# Shaping a minibinder against a fructose-specific PTS IIB component

The target is the fructose-specific IIB component of a phosphotransferase system (PTS) from the Terrabacteria group, or possibly one domain of it.

Target sequence: MTKKIVAVTACIAGIAHTYMAAENLKKYAKKEGYSIKVETQGAMGLENRLSQSDIDDADVVIFAVDTTVQEADRFEGKKVYKVGTSAVVKDGKAAIDNAVAQVE

The binder is a 77-residue minibinder with three helices, starting from this sequence: GLSSKERERRARRLVKRYVPDIVKVVDYPNAKRIVKAMFRSLIRKLREMGQYKAVEEVKRLKREVLERVERREKANQ

Co-folded model of the target and the binder:
Amino acid sequence: MTKKIVAVTACIAGIAHTYMAAENLKKYAKKEGYSIKVETQGAMGLENRLSQSDIDDADVVIFAVDTTVQEADRFEGKKVYKVGTSAVVKDGKAAIDNAVAQVE
Amino acid sequence: GLSSKERERRARRLVKRYVPDIVKVVDYPNAKRIVKAMFRSLIRKLREMGQYKAVEEVKRLKREVLERVERREKANQ
Repeated sequence: MTKKIVAVTACIAGIAHTYMAAENLKKYAKKEGYSIKVETQGAMGLENRLSQSDIDDADVVIFAVDTTVQEADRFEGKKVYKVGTSAVVKDGKAAIDNAVAQVE
Repeated sequence: GLSSKERERRARRLVKRYVPDIVKVVDYPNAKRIVKAMFRSLIRKLREMGQYKAVEEVKRLKREVLERVERREKANQ
């Protein structure tokens, strides 16, 4: 019923961008009535690891990334919306809207 | 594994490197959520390193930084 979003954020430009992008995705996904789970791959390592079940069940996959996603084979076969972390930090609503529009 | 002194040294370096980046977030939109997430991540890492004194110190810093965020958000109303 509710669209399910999974996302990965990953940035090398600064420690904060990984978390800033993640929190903006969560904020705007929830405002739009979507469920969301976000894995971060930042300076503190991989956190909030998405399970294969989470990924398989997702309607929308977002890579908000400036670098290679670790363990990317988990997403093989999924249509991925890819966007830079700075764009998500500047406009989380657009990132969510564009990712959802891609699958519709 | 690492010696106790080495773990303490790494914990001090981690806090010193990470906390200033959290403080920079005070001025950003959505700062409260971001600051909470960053402190949670730092505390998790320090617990994994067995550095519980550092955890308590970082919890105090977390309260201080969140109070700054709250004051900034009210001043901008």

On the target, helices contribute I15, A16, Y19, M20, E23, N24, K27 and V89 to the site, and loops add M44, G45 and E47. The surface thus mixes hydrophobic side chains with polar and charged ones.

Nothing here is measured in a laboratory: structures and outcomes alike are a model's predictions. Each variant is made from the running best and compared with it, and its replacements carry forward only if it ranks higher. Target residues are labelled as such; all others are the binder's.

## Y18->V + Y28->F + R33->K + I34->V

What happens when four side chains across helix 1, the following loop and helix 2 all get smaller? The variant ranks higher and becomes the running best.

V18 gives up tyrosine's hydrogen bond to target Y19 but still lies against target I15 and M44. F28 keeps target M20 and adds target V89, a natural partner for a nonpolar ring, while V34 retains isoleucine's contacts. K33 only grazes target E23 but sheds arginine's proximity to the positive target K30. Better hydrophobic fit and less repulsion may both help, though no single replacement can take the credit.

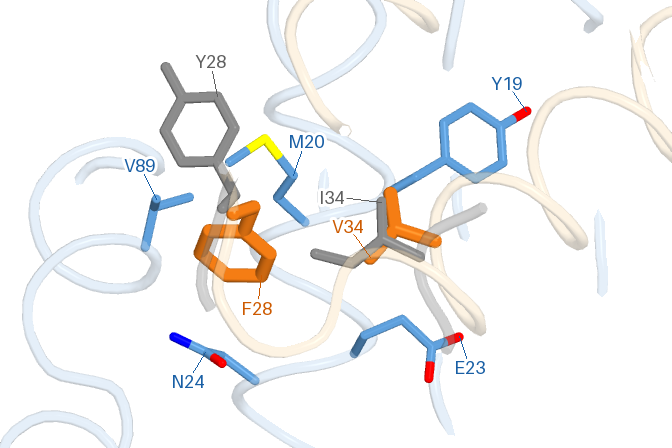
I34->V and Y28->F, with old side chains gray, new ones orange, and target Y19, M20, E23, N24 and V89 blue. The close-ups each come from a single predicted structure, whose polar contacts are dashed; the description keeps to bonds found in a majority of the models.

## N30->Q + S41->N

How does the binder take to larger polar side chains in the loop and helix 2? It is predicted to bind more weakly.

Where N30 only brushes target K27, Q30 rests against target E23 and K27 and hydrogen-bonds to target N24. N41 keeps serine's hydrogen bonds to target Y19 and E47. The interface looks richer, so the contacts do not explain the decline.

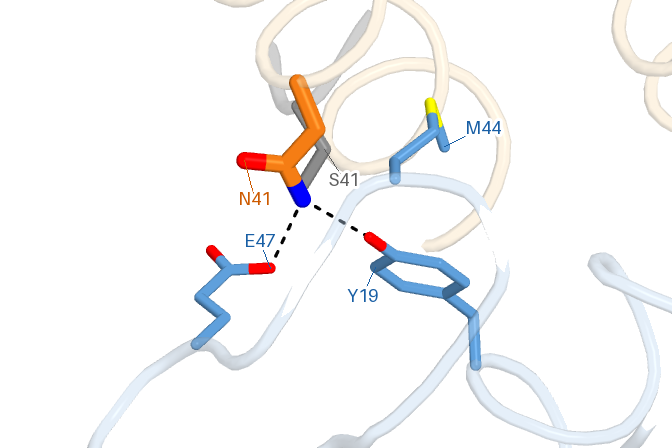
S41->N beside target Y19, M44 and E47.

## L14->W + D21->L

What if helix 1 gains a large aromatic ring and trades an acid for leucine? This variant ranks far worse.

W14 settles against target A43, which leucine hardly reaches. L21 touches target I15 but cannot make aspartate's hydrogen bonds to the backbone of target I15 and A16, and R17 loses target I15. Leaving that backbone without a polar partner may be costly, although tryptophan's bulk could also be responsible.

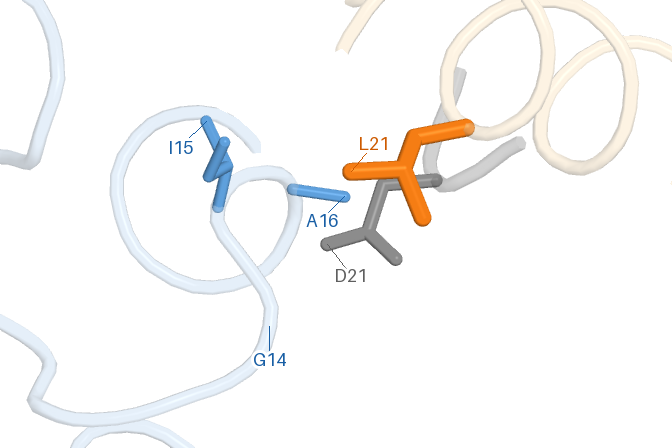
D21->L with target G14, I15 and A16.

## D21->E + N30->L

Suppose the helix 1 acid grows by one carbon and the loop amide becomes leucine: what then? The design is predicted to bind more tightly, and both replacements join the running best.

Unlike N30, with its faint touch on target K27, L30 lies across target E23, N24 and K27. These polar residues have carbon-rich stems that leucine can plausibly cover. E21 exchanges aspartate's backbone hydrogen bonds for packing against target I15, so those bonds appear dispensable, at least alongside L30.

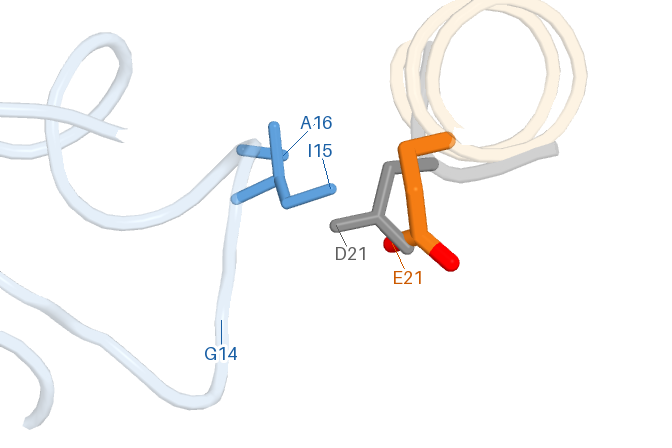
D21->E with target G14, I15 and A16.

## R7->K + K24->I

Does it matter if helix 1 swaps one positive residue for another and loses a second to isoleucine? The variant ranks lower.

Neither position holds a steady target contact before or after. Elsewhere, E21 gains a hydrogen bond to the backbone of target A16 and V25 meets target M20, neither of which accounts for the loss. The cause may lie within the binder's own fold.

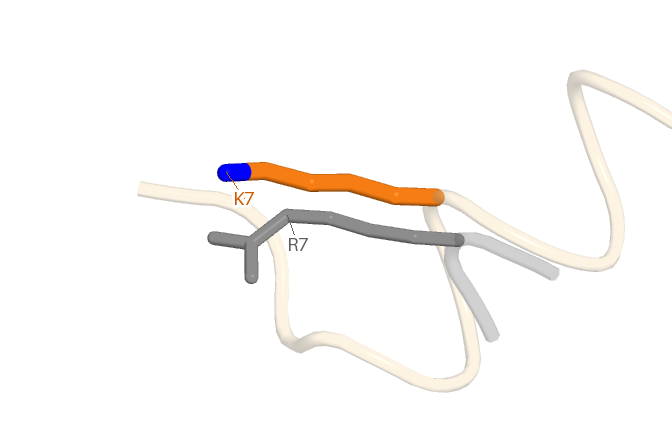
R7->K, with no target residue near enough to draw.

## D27->G + K45->H

What comes of a glycine in the loop and a histidine in helix 2? The design ranks far lower.

Beforehand, D27 has no lasting target contact and K45 only skims target M44. Afterwards, the binder cannot be placed reliably on the target, so there are no new contacts to interpret. Glycine may loosen the loop, or histidine may suit helix 2 poorly.

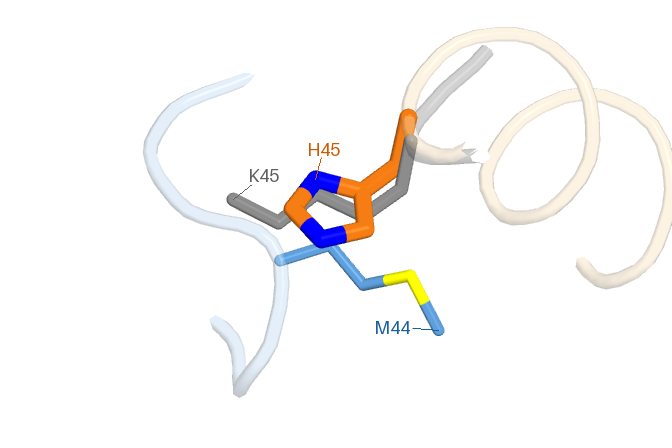
K45->H next to target M44.

## V23->A + K33->R + S41->A + V58->A

How does an alanine in each helix, plus a return to arginine at 33, play out? Predicted binding is much weaker.

R33 adds a salt bridge to lysine's contact with target E23. A41 touches target M44 and E47, but loses serine's hydrogen bond to the latter and its packing against target Y19. Positions 23 and 58 have no steady target contact either way, yet trimming their valines could undermine packing between the binder's helices.

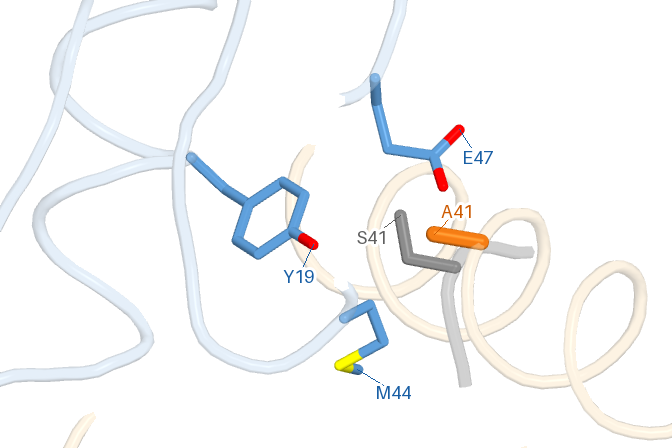
S41->A beside target Y19, M44 and E47.

## G1->S + K45->H

And if histidine at 45 comes with a serine at the start of the chain? Again the variant ranks far worse.

No trustworthy bound arrangement emerges. In the running best, G1 has no steady partner on the target, while K45 sits at the edge of target M44. Suspicion falls on the histidine, since it is shared by both variants that cannot be placed.

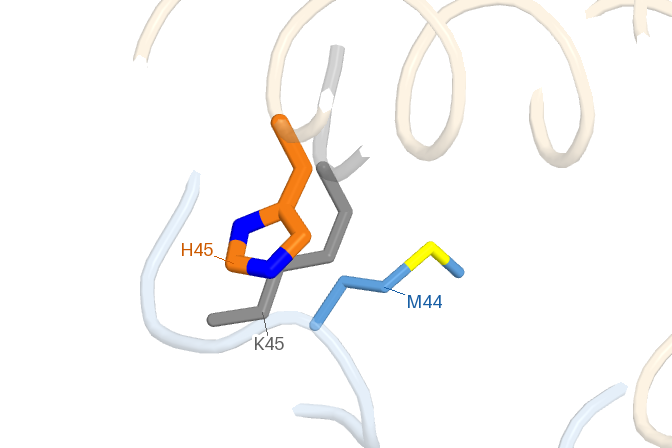
K45->H alongside target M44.

## G1->S + K33->R + S41->A + Y52->E

Where does the design land when three familiar replacements accompany a glutamate in helix 3? It ranks about the same, and the running best stands.

R33 leans on target E23 as lysine does. A41 loses the hydrogen bond to target E47 but packs against target Y19, M44 and E47, and positions 1 and 52 remain without steady contacts. Serine's hydroxyl therefore seems expendable here, which points toward V23->A or V58->A in the earlier large drop.

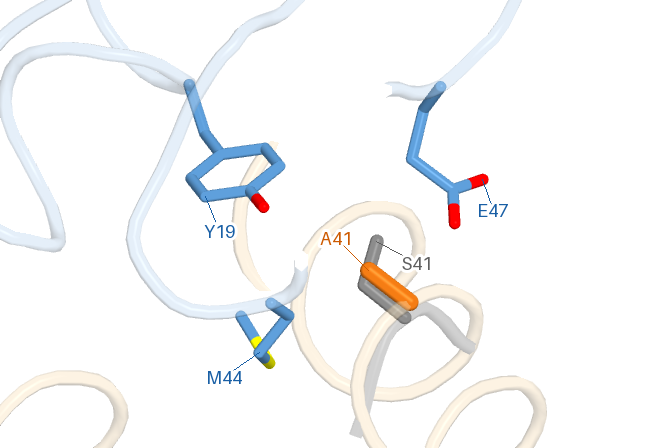
S41->A among target Y19, M44 and E47.

## V18->I + F28->Y + L30->M + S41->N

What do four chemically modest replacements add up to? Together they rank far lower.

I18 adds target I15 to valine's contact with target M44, Y28 adds a hydrogen bond to the backbone of target V89, and M30 keeps leucine's partners. However, N41 loses target Y19, K33 loses target E23, and R44 loses both its packing against target E47 and its hydrogen bond to the backbone of target M44. Disturbance along helix 2 may outweigh the gains.

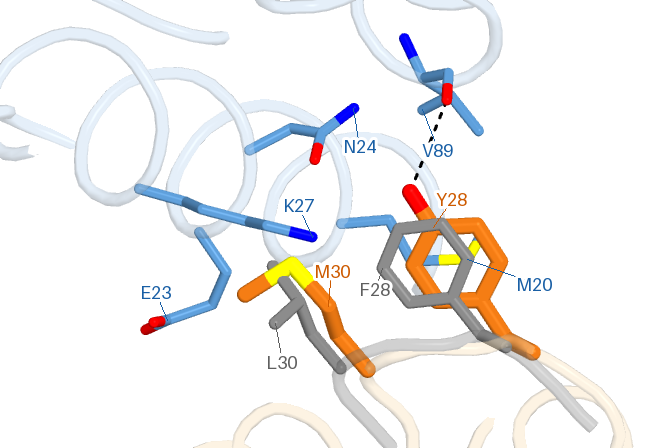
L30->M and F28->Y with target M20, E23, N24, K27 and V89.

## K33->R + K45->H

What follows when two helix 2 lysines become arginine and histidine? The binder is predicted to bind far more weakly.

The lysines rest against target E23 and brush target M44, respectively, but the variant has no dependable placement for comparison. Because R33 also appears in a variant that holds level, H45 is the likelier cause.

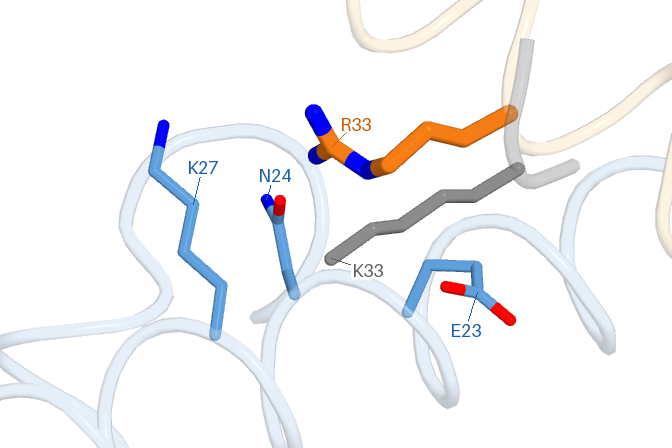
K33->R near target E23, N24 and K27.

## K24->I + S41->A

How do isoleucine in helix 1 and alanine in helix 2 fare as a pair? They rank worse than the running best.

A41 keeps target Y19 and M44 but lacks the hydrogen bond to target E47, while E21 gains one to the backbone of target A16. Position 24 still has no steady contact. Both variants carrying I24 decline, hinting that lysine serves the binder there, perhaps by favoring a water-facing surface.

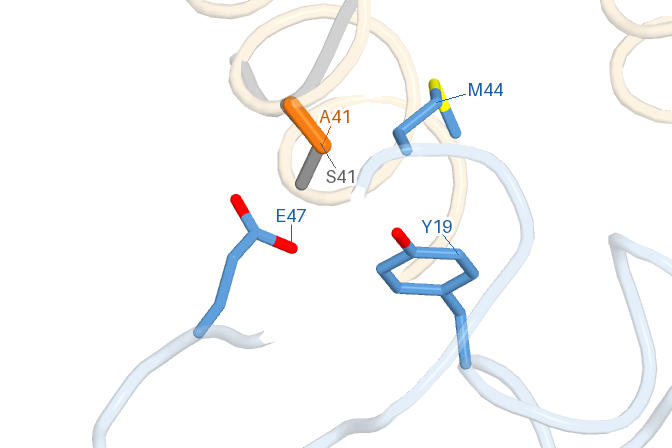
S41->A with target Y19, M44 and E47.

## K45->H + N76->H

What about two histidines, one in helix 2 and one at the end of helix 3? This design ranks much lower.

Position 76 makes no steady contact, and H45 merely grazes target M44, as lysine does, along with target E47. The larger changes are remote: F28 loses target M20 and V89, and V18 moves from target M44 to target I15. The binder seems to shift on the site at the loop's expense.

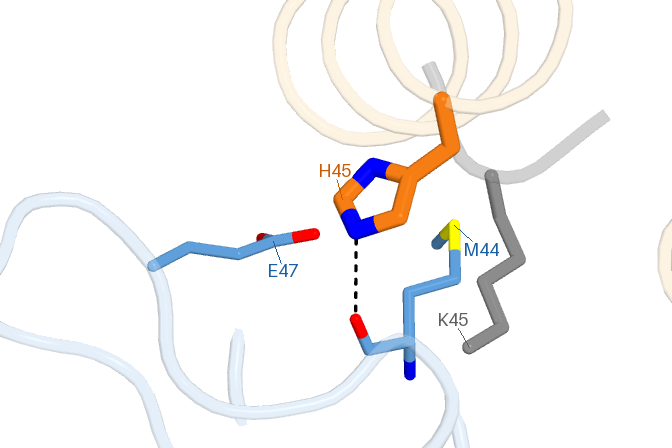
K45->H beside target M44 and E47.

## L30->A + K33->E

What is the effect of shortening the loop leucine and reversing a nearby charge? Binding is predicted to weaken.

A30 loses leucine's contacts with target E23, N24 and K27. E33 scarcely meets target E23, against which lysine packs, and S41 gains a hydrogen bond to target Y19. Lost coverage and repulsion between acids are both reasonable explanations, and this pair cannot separate them.

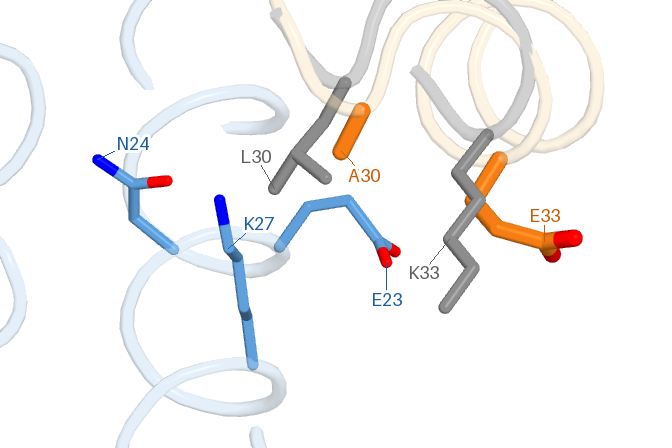
L30->A and K33->E with target E23, N24 and K27.

## V18->M + V34->L + A37->L + L42->F

How does the site respond to four larger hydrophobic side chains? The variant ranks far worse.

M18 adds target I15, L34 keeps valine's partners, and L37 presses on target E23 where alanine only brushes it. But F42 retains little of leucine's contact with target M44, L30 loses target N24, and S41 no longer packs against target Y19. Extra bulk may prop helix 2 away from a surface it already fits.

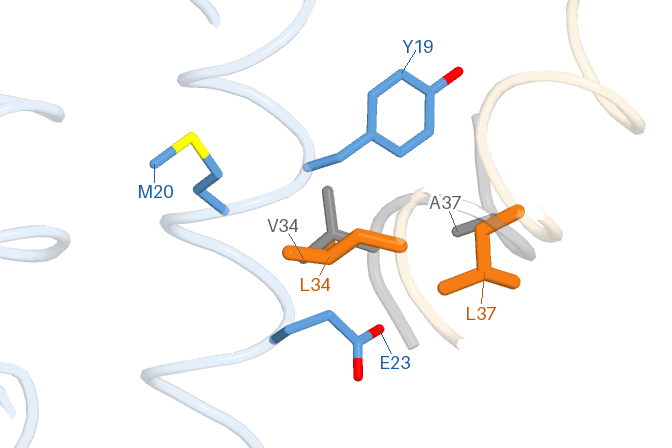
V34->L and A37->L with target Y19, M20 and E23.

## K33->R + S41->A + K45->H + Y52->E

What happens when R33, A41 and E52 return, now with histidine at 45? Predicted binding falls sharply.

R33 leaves target E23 and sits near the like-charged target K27. A41 keeps only glancing contacts, H45 has no steady one, E21 loses target I15, and F28 loses target M20. The same trio holds level with G1->S, which strongly implicates H45, though lysine's slight contact does not reveal why.

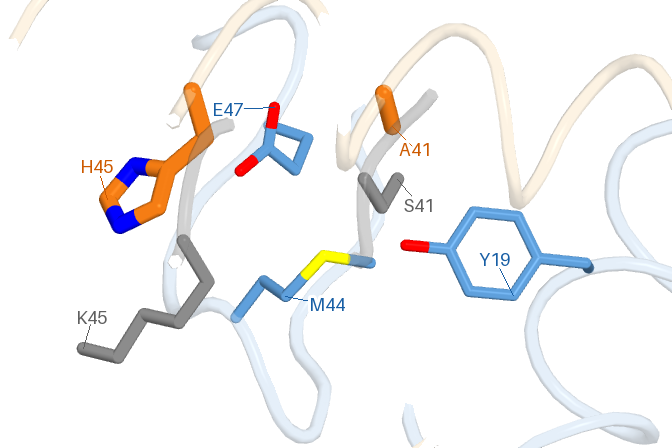
S41->A and K45->H with target Y19, M44 and E47.

## R17->V + F28->I + L30->H + M38->I

What if three branched side chains and a histidine enter helix 1, the loop and helix 2? The result ranks far lower.

V17 nearly loses arginine's contact with target I15, and I28 keeps target M20 but not target V89. Of leucine's partners, H30 only skims target K27. I38 holds target Y19 but drops methionine's contacts with target I15 and A16. The new shapes probably lack the reach or fit of the old.

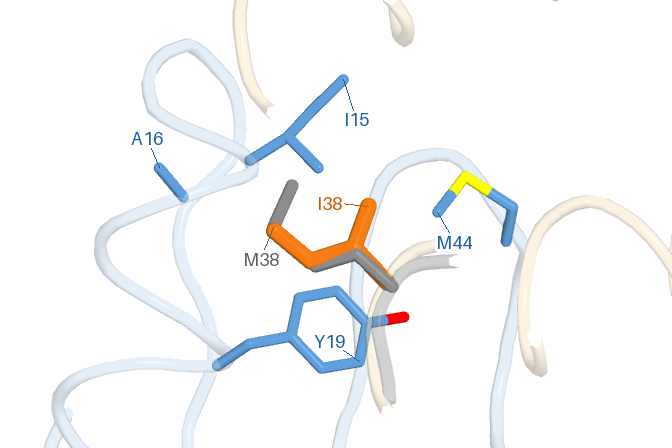
M38->I with target I15, A16, Y19 and M44.

## L30->R + S41->A

How does a positive charge in the loop combine with alanine at 41? The variant is predicted to bind more weakly.

R30 forms a salt bridge with target E23 and keeps target K27, but loses leucine's packing against target E23 and N24. F28 slips off target V89, and A41 forfeits the hydrogen bond to target E47. An exposed salt bridge competes with water and may not repay these losses.

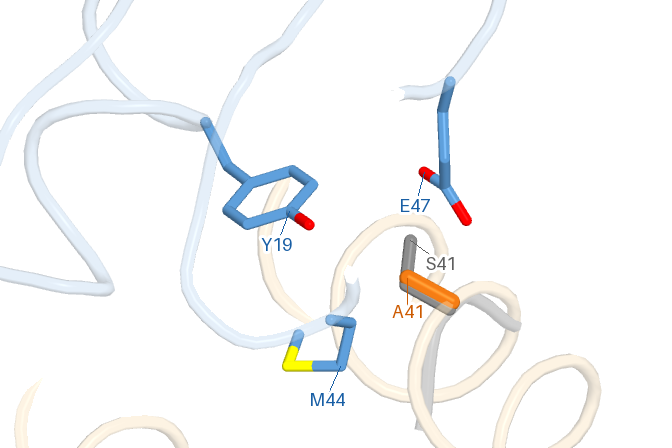
S41->A near target Y19, M44 and E47.

## A54->V + L61->K

What does helix 3 make of a new valine and a new lysine? The ranking is essentially unchanged, and neither replacement is kept.

Neither position engages the target steadily before or after, which is consistent with both lying outside the interface.

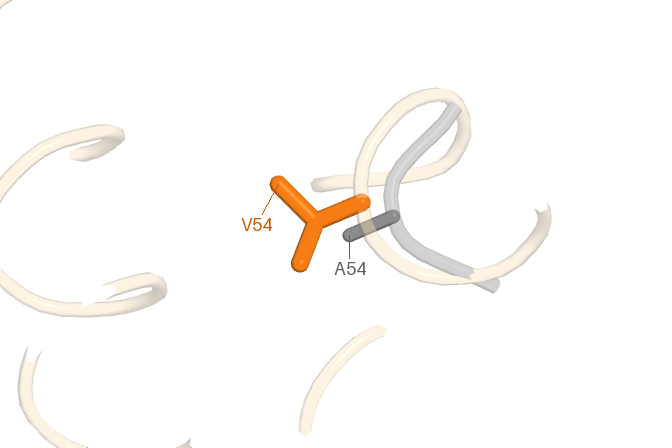
A54->V, with no target residue close enough to show.

## The resulting design

The overall best carries Y18->V + D21->E + Y28->F + N30->L + R33->K + I34->V. It ranks far higher than the start, and its interface is predicted with confidence.

Final sequence: GLSSKERERRARRLVKRVVPEIVKVVDFPLAKKVVKAMFRSLIRKLREMGQYKAVEEVKRLKREVLERVERREKANQ

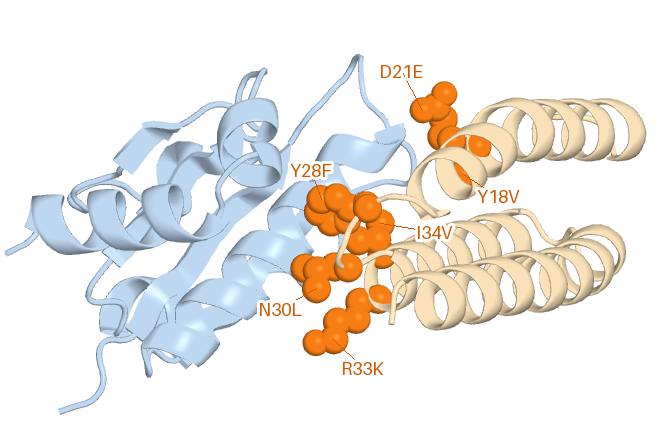
The whole final complex, with the target pale blue, the binder pale orange, and side chains that differ from the start as orange spheres.

## What this target wants from a binder

The predictions favor closely fitted nonpolar side chains at the center: compact V34 against target Y19, M20 and E23, and flexible M38 reaching target I15, A16 and Y19. In the loop, they favor aromatic F28 over target M20 and V89, and L30 across target E23, N24 and K27.

Around these, long charged R17 and E21 lie against target I15, positive K33 meets target E23, and moderately sized hydrophobic V18 and L42 cover target M44. Small S41 hydrogen-bonds to target E47, while R44 forms a salt bridge with that acid and hydrogen-bonds to the backbone of target M44.

The clearest thing to avoid is histidine in place of K45, since every variant carrying it ranks far lower. With less certainty, because the replacements come in groups, the predictions also disfavor added bulk at the center, asparagine at 41, small or charged residues at 30, isoleucine at 24, and trimming V23 and V58. An extra hydrogen bond or salt bridge is no assurance of tighter predicted binding, especially when existing packing is lost.